# Minibinder mutations against a DUF3227 domain protein

The target is a DUF3227 domain-containing protein from the TACK group.

Target sequence: MNEMLDAVDRIVLEAIDEALSILGDKGRESIYYFIEREYLIEKEDIPSNLKKFSDCLHLIFGIGSNVIERHIINTLKKKANVEVKLDDDLDFVESMEIVKGIIRKKVSMT

Starting binder: MKKPKEYFFDFLPDDFSHFAKFFVKEFIRDLRKRGKDSRSEARRLALQTVDRFLRFLIRHLEDEGDEELLEFVRRMIEAVEEVFRELEEKE

In silico complex, binder last:
């Protein structure tokens, strides 16, 4: 049970890590440093703290956070080979939980 | 010509140049959804996002005492502010 949740969260973390590479290595590491220091969330725990992560992005980027969040969702869908159509107005956390649910079903079918 | 505005992103370090260019493209997409096709406005929004991020970083990095990274971030803020002023003067 926990290994399946860890597997899904690992894929989510990999997608976040890949998506944030648009900030470059220094930009990405600065985000992880900030959230760990200010929110007391380790990088590995971001997939289980998506609401706080979203709040952190909005604090840092303002309106630009929506672009980053969309990029994360699209990266996750591509990385996990998930082809779900999401409403453009759907909240980041809701969108991520939908995609995580689909991934969880795929992993459990083995 | 269109090339001079793109040169501002070229003097940013690769990490931040990719960040800025990505935002320009995504803001163009968002503006088109609202019936607008303005590269100038997309650049303005992208530069505001970059400036906000850099100012946020410098505030927190001052607390950590990483002087080399702080100086780098300060130089990037100056470069972004100059581009931002040029865009405002044109509009």
């Amino acid at each position: 049970m926990n290994e399946m949740l860890d597997a899904v969260d690992r894929i989510v973390l990999e997608a976040i890590d890949e998506a944030l590479s648009i900030l470059g290595d220094k930009g990405r590491e600065s985000i992880y440093y900030f959230i760990e220091r200010e929110y007391l969330i380790e990088k590995e725990d971001i997939p289980s703290n998506l609401k706080k992560f979203s709040d952190c992005l909005h604090l840092i980027f303002g309106i630009g956070s929506n672009v980053i969040e969309r990029h994360i969702i699209n990266t996750l869908k591509k990385k996990a080979n998930v082809e779900v159509k999401l409403d453009d107005d759907l909240d980041f956390v809701e969108s991520m939980e939908i995609v995580k649910g689909i991934i969880r079903k795929k992993v459990s079918m083995t | 010509m269109k090339k001079p505005k793109e040169y501002f992103f070229d003097f940013l370090p690769d990490d931040f140049s990719h960040f800025a260019k990505f935002f320009v493209k995504e803001f163009i997409r968002d503006l088109r959804k609202r019936g607008k096709d303005s590269r100038s406005e997309a650049r303005r929004l992208a530069l505001q996002t970059v400036d906000r991020f850099l100012r946020f970083l410098i505030r927190h990095l001052e607390d950590e005492g990483d002087e080399e990274l702080l100086e780098f971030v300060r130089r990037m803020i100056e470069a972004v502010e100059e581009v931002f002023r040029e865009l405002e003067e044109k509009e």

All structures and effects on binding are computed from predicted interfaces, not measured.

## F22Q/F23V/F56Q/E64D

In the starting binder, the first parent, F22 contacts target I22, V67 and H71, and F23 contacts target G64, V67 and I68. F56 rests on target F34, L59 and I60, while E64 pairs with target R37. Carrying these mutations, the complex is predicted to be far less stable. No reliable pose emerges, plausibly because so much aromatic surface is removed at once.

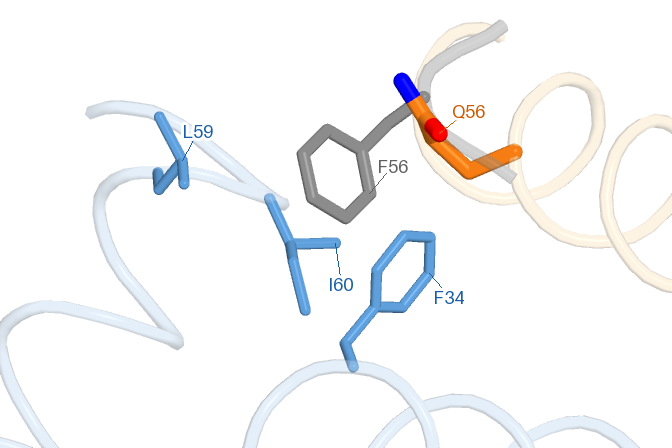
F56Q beside target F34, L59 and I60, with the old side chain gray, the new one orange and target residues blue. In every panel, a dashed line is a polar contact in that particular model; some don't hold up in repeat predictions, and the text doesn't count them.

## F22V/F23E

These mutations replace only the adjacent phenylalanines covering target I22, G64, V67, I68 and H71. The predicted binding verdict is much worse, and the binder cannot be placed with confidence. Shrinking one side chain and charging the other probably suits this largely nonpolar patch poorly.

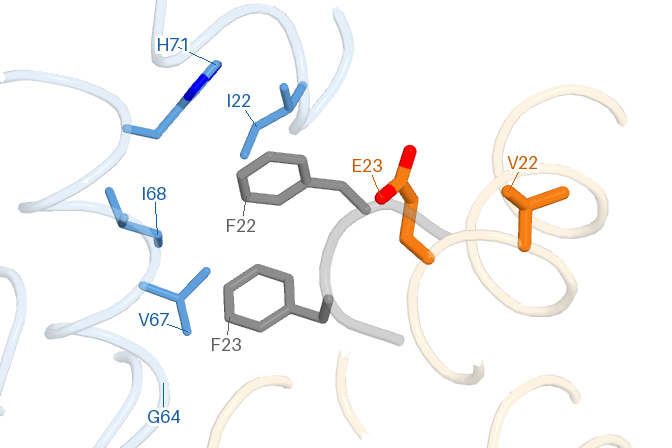
F22V/F23E laid onto the parent's pose, with target I22, G64, V67, I68 and H71.

## D15Q/F16Y/F19Y/F56Q

Binder D15 touches target G24, F16 has no stable contact, F19 meets target L23 and F61, and F56 meets target F34, L59 and I60. With these mutations, the binder is expected to grip about as well as the parent. Q15 and Y16 make no lasting contact, Y19 shifts to target I22, and Q56 retains target F34 and I60. Since F56Q is tolerated here, the first mutant's loss more likely involves its other mutations.

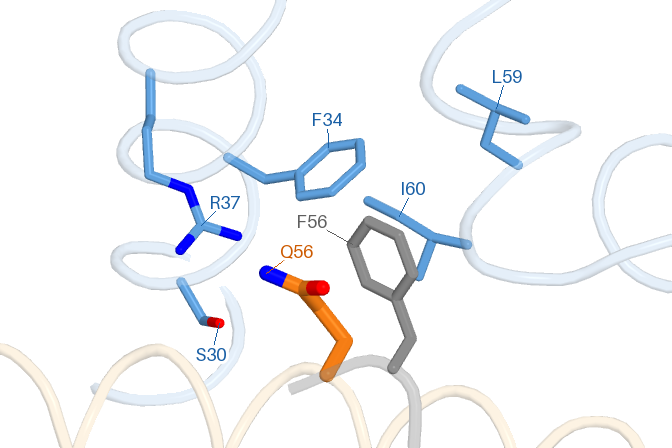
F56Q with target S30, F34, R37, L59 and I60.

## D15E/F23L

Binder D15 lies against target G24, and F23 spans target G64, V67 and I68. The computed binding outlook is positive, and this mutant becomes the parent. E15 only grazes target L23, G24 and D25, while binder L23 keeps just target V67. These contacts do not explain the gain, but position 23 evidently accepts a smaller hydrophobic residue.

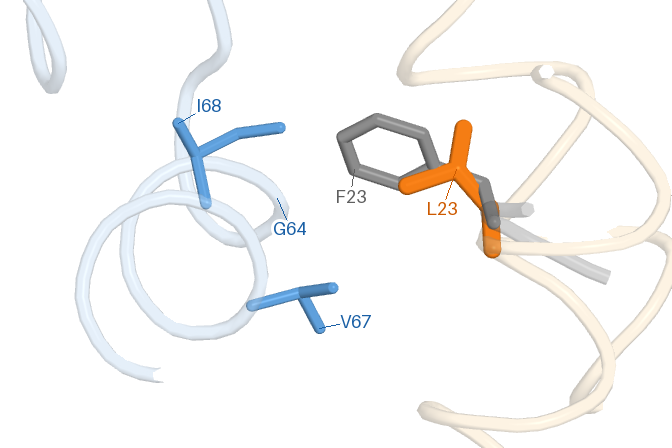
F23L with target G64, V67 and I68.

## E15H/F22H/K33A/L57V

Binder E15 brushes the target around G24, and L57 brushes target S30. F22 contacts target I22, V67 and H71, and K33 forms a salt bridge with target D88. Predicted binding falls far below the parent's. H22 is left skimming target H71, and the other new residues make no persistent contact. Lost packing at 22 and the missing salt bridge could both contribute.

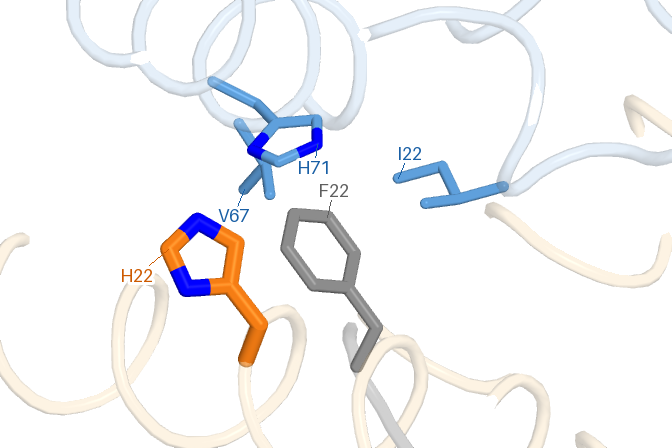
F22H with target I22, V67 and H71.

## L69E

Binder L69, in the fourth helix, has no stable target contact. The computed verdict on L69E is a gain, and it is carried forward. E69 forms a salt bridge with target K26, so the benefit may come from complementing that charge, from removing the leucine, or both.

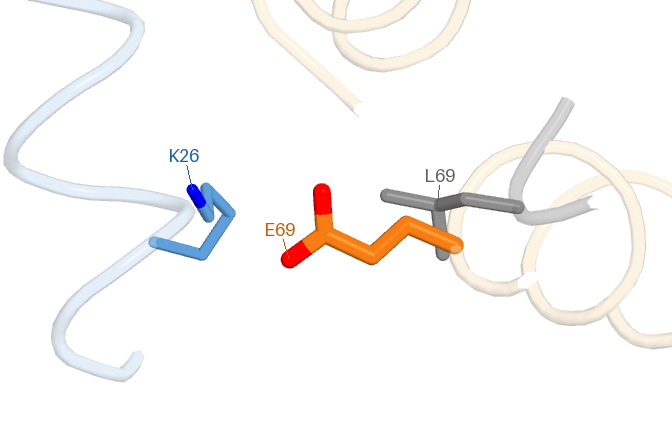
L69E with target K26.

## F22R/E69S

Binder F22 sits against target I22, V67 and H71, and E69 pairs with target K26. With both replaced, the modelled complex appears less stable than the parent's. R22 packs against and hydrogen-bonds to target H71 but leaves I22 and V67, while S69 loses the salt bridge. The new hydrogen bond apparently does not offset these losses.

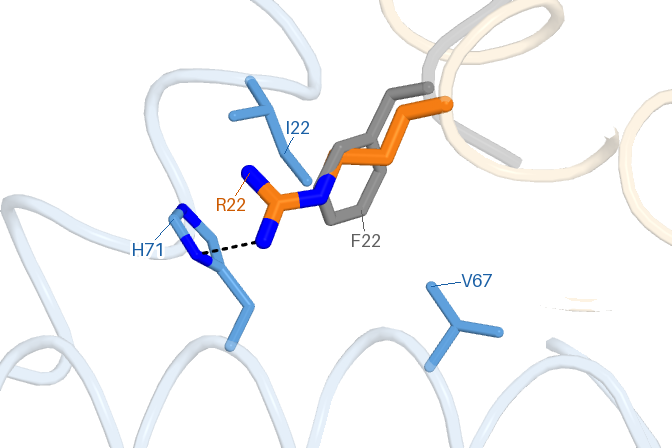
F22R with target I22, V67 and H71.

## E26D/F53H/H60F/E69Q

In the parent, E26 contacts target V67 and pairs with R70, and F53 meets target L23, G27 and F61. H60 touches target S30 and Y33, and E69 pairs with target K26. Predicted binding improves, and all four mutations pass into the new parent.

D26 and H53 keep their predecessors' partners, while F60 spreads across target E29, S30, Y33 and F34. Binder F27, R52 and F56 pick up target I63, I60 and L59, respectively, although F56 leaves target S30 and I31. Salt bridges are lost from position 69 and between binder D30 and target R70, so neither seems essential. Broader packing by F60 may explain the gain, but no mutant isolates it.

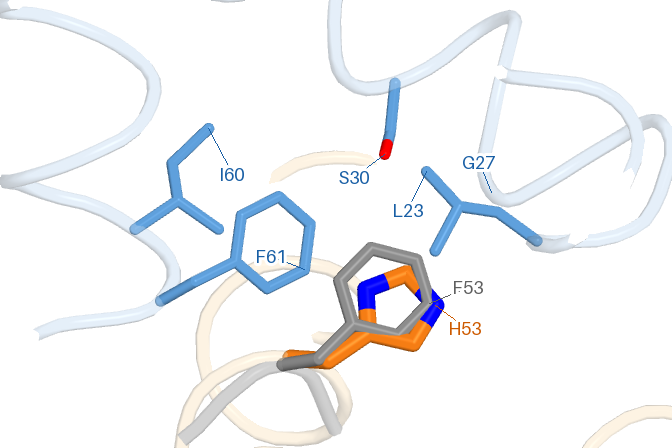
F53H with target L23, G27, S30, I60 and F61.

## F22W/R59E

Binder F22 contacts target I22, V67 and H71, and R59 rests on target F34. This mutant is predicted to hold the target about as well as the parent, which is retained. W22 keeps the phenylalanine's partners and adds target I68, suggesting room for a larger ring. E59 keeps target F34 and pairs with R37, and binder D30 again pairs with target R70. The extra contacts bring no evident advantage.

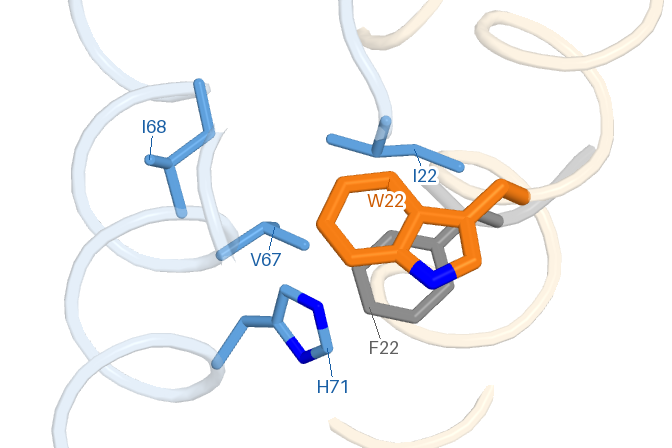
F22W with target I22, V67, I68 and H71.

## T49D/R59E

Binder T49 packs against target F61 and G64, and R59 against target F34. The predicted outlook is strongly negative, with no dependable pose. Because R59E is tolerated alongside F22W, suspicion falls on T49D, which would put a charge against a nonpolar surface.

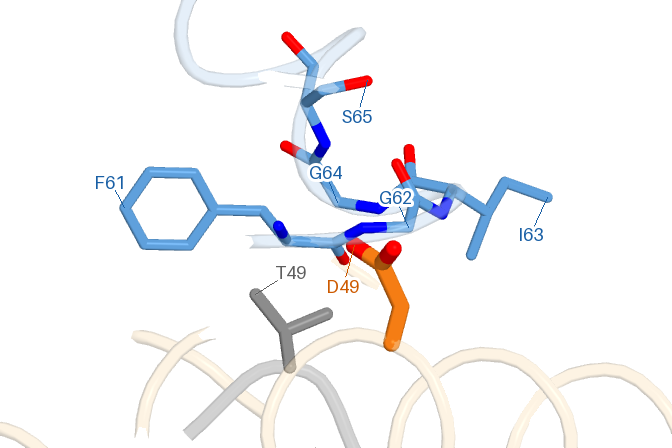
T49D laid onto the parent's pose, with target F61, G62, I63, G64 and S65.

## R29P/K33R/R52K/F60A

Binder R29 has no stable contact, K33 pairs with target D88, and F60 covers target E29, S30, Y33 and F34. R52 hydrogen-bonds to the backbone of target L59 and I60 and lies along I60, F61 and G62. Computed binding drops sharply, and the pose is uncertain. Proline may disrupt the second helix, lysine has fewer hydrogen-bond donors than arginine, and alanine lacks the ring, but these effects cannot be separated.

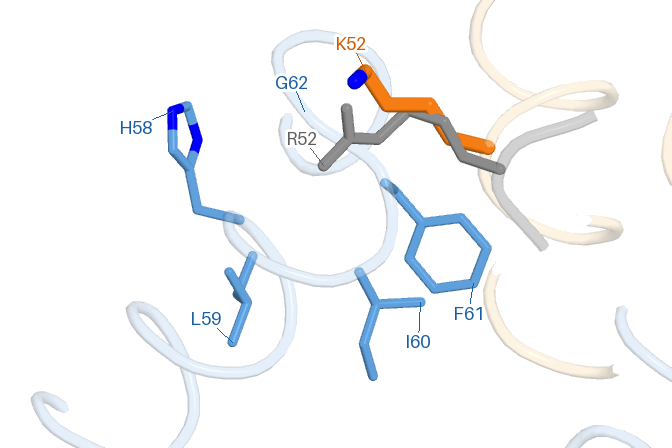
R52K with target H58, L59, I60, F61 and G62.

## F19G

Binder F19 sits among target I22, L23, F61 and I68. The computed verdict on F19G is a large loss. G19 scarcely reaches target I22, and binder F27 loses target G64, although H53 gains a hydrogen bond to target S30. Glycine probably leaves a hydrophobic pocket empty and may loosen the helix. The earlier tolerance of Y19, which keeps the ring, fits this reading.

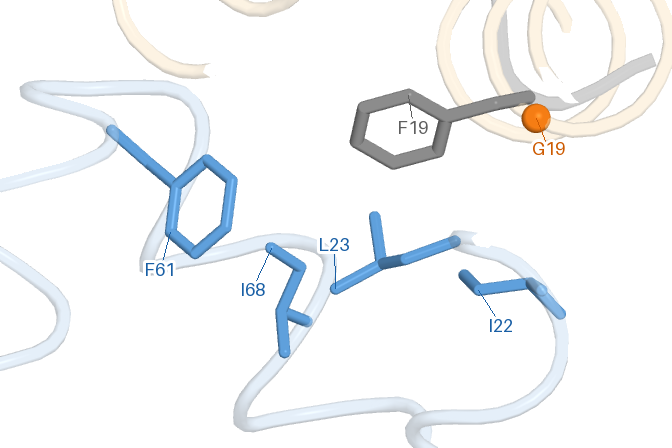
F19G with target I22, L23, F61 and I68.

## L31Q/H53Y

Binder L31 has no stable contact, while H53 meets target L23, G27 and F61. Carrying both mutations, the predicted complex is about as stable as the parent's, and neither is kept. Q31 also makes no lasting contact, and Y53 retains target L23 and F61. Binder F56 gains target S30 and I31, while R52 loses target I60 and F27 loses target G64. Position 53 appears to accept several kinds of ring.

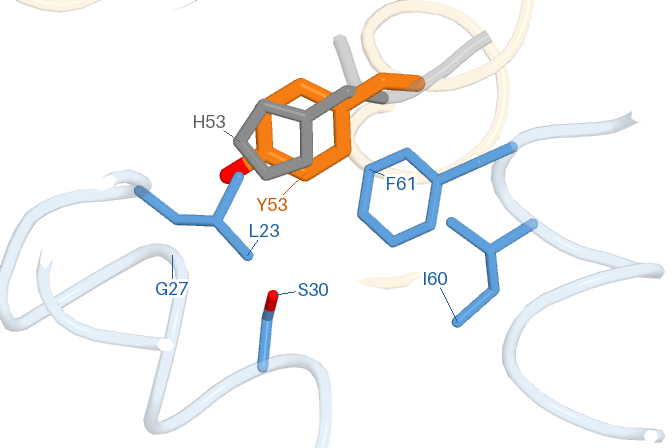
H53Y with target L23, G27, S30, I60 and F61.

## F22K/F27I/R59Q/F60E

Binder F22 contacts target I22, V67 and H71, and F27 contacts target I63, G64 and V67. R59 touches target F34, and F60 covers target E29, S30, Y33 and F34. Predicted binding is far worse, and no convincing pose is found. Charges replacing rings on both helices probably undermine packing, and E60 might also repel target E29.

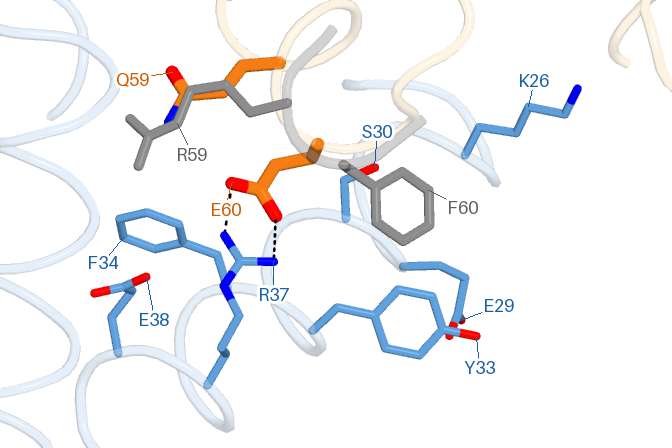
R59Q/F60E with target K26, E29, S30, Y33, F34, R37 and E38.

## T49D

Binder T49, against target F61 and G64, is now changed alone. With T49D, the binder is expected to grip far more weakly, and its placement is unresolved. This mutation is therefore enough to account for the T49D/R59E result, probably because burying a carboxylate without a positive partner is costly.

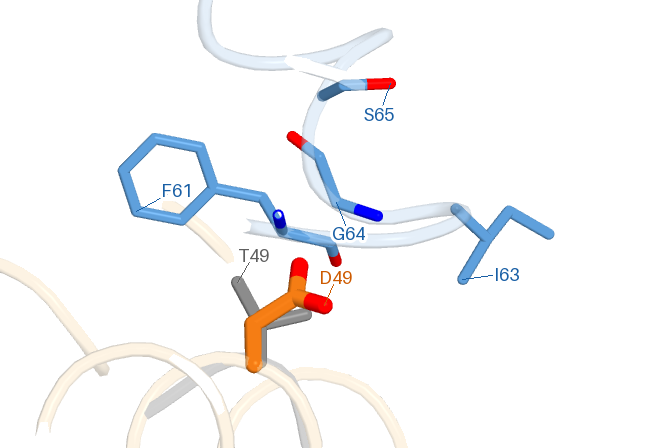
T49D laid onto the parent's pose, with target F61, I63, G64 and S65.

## D26E

Binder D26 touches target V67 and forms a salt bridge with R70. The predicted outlook for D26E is neutral, so the parent stands. E26 keeps both interactions, and binder D30 also pairs with target R70. Either acid seems to serve, which makes E26D an unlikely source of the earlier gain.

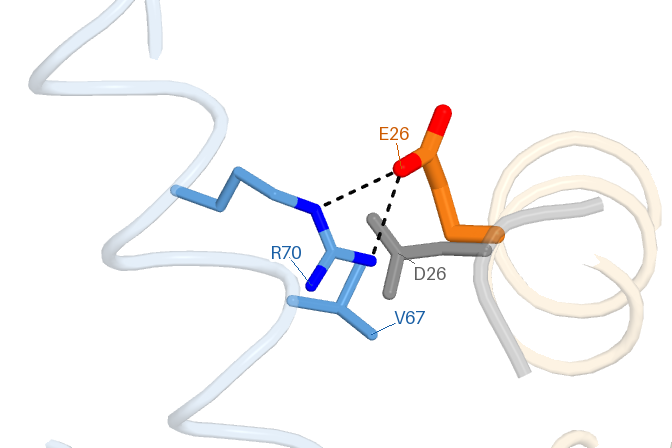
D26E with target V67 and R70.

## Final design

The best design carries D15E/F23L/E26D/F53H/H60F/L69Q. It is predicted to bind far better than the starting binder, with a confidently modelled interface.

Final binder: MKKPKEYFFDFLPDEFSHFAKFLVKDFIRDLRKRGKDSRSEARRLALQTVDRHLRFLIRFLEDEGDEEQLEFVRRMIEAVEEVFRELEEKE

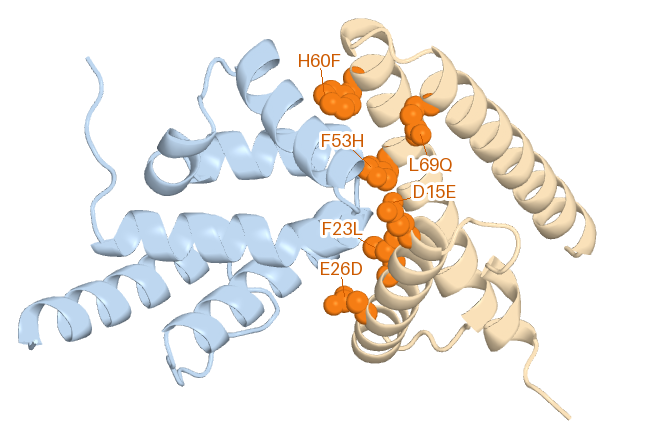
The final complex, with the target pale blue, the binder pale orange and side chains that differ from the start as orange spheres.

## What the predictions favor

On the binder's second helix, the predictions favor aromatic residues at 19 and 22, facing the hydrophobic surface around target I22, L23, F61, V67 and I68. Leucine suffices at 23, with F27 packing nearby. On the third helix, they favor keeping the small, uncharged T49 against target F61 and G64, a ring at 53, and phenylalanine at 60 over target Y33 and F34. Position 56 tolerates glutamine in the one background where a pose is obtained.

The best design also keeps R52 at the backbone of target L59 and I60, an acid at 26 for target R70, and K33 for target D88. Binder D63 and E64 pair with target R37 and K26, respectively. The individual value of these polar contacts is untested, and additional salt bridges do not reliably improve predicted binding.

The clearest changes to avoid are glycine at 19 and aspartate at 49. Small, polar or charged replacements for F22 also accompany a predicted loss every time, though always alongside other mutations.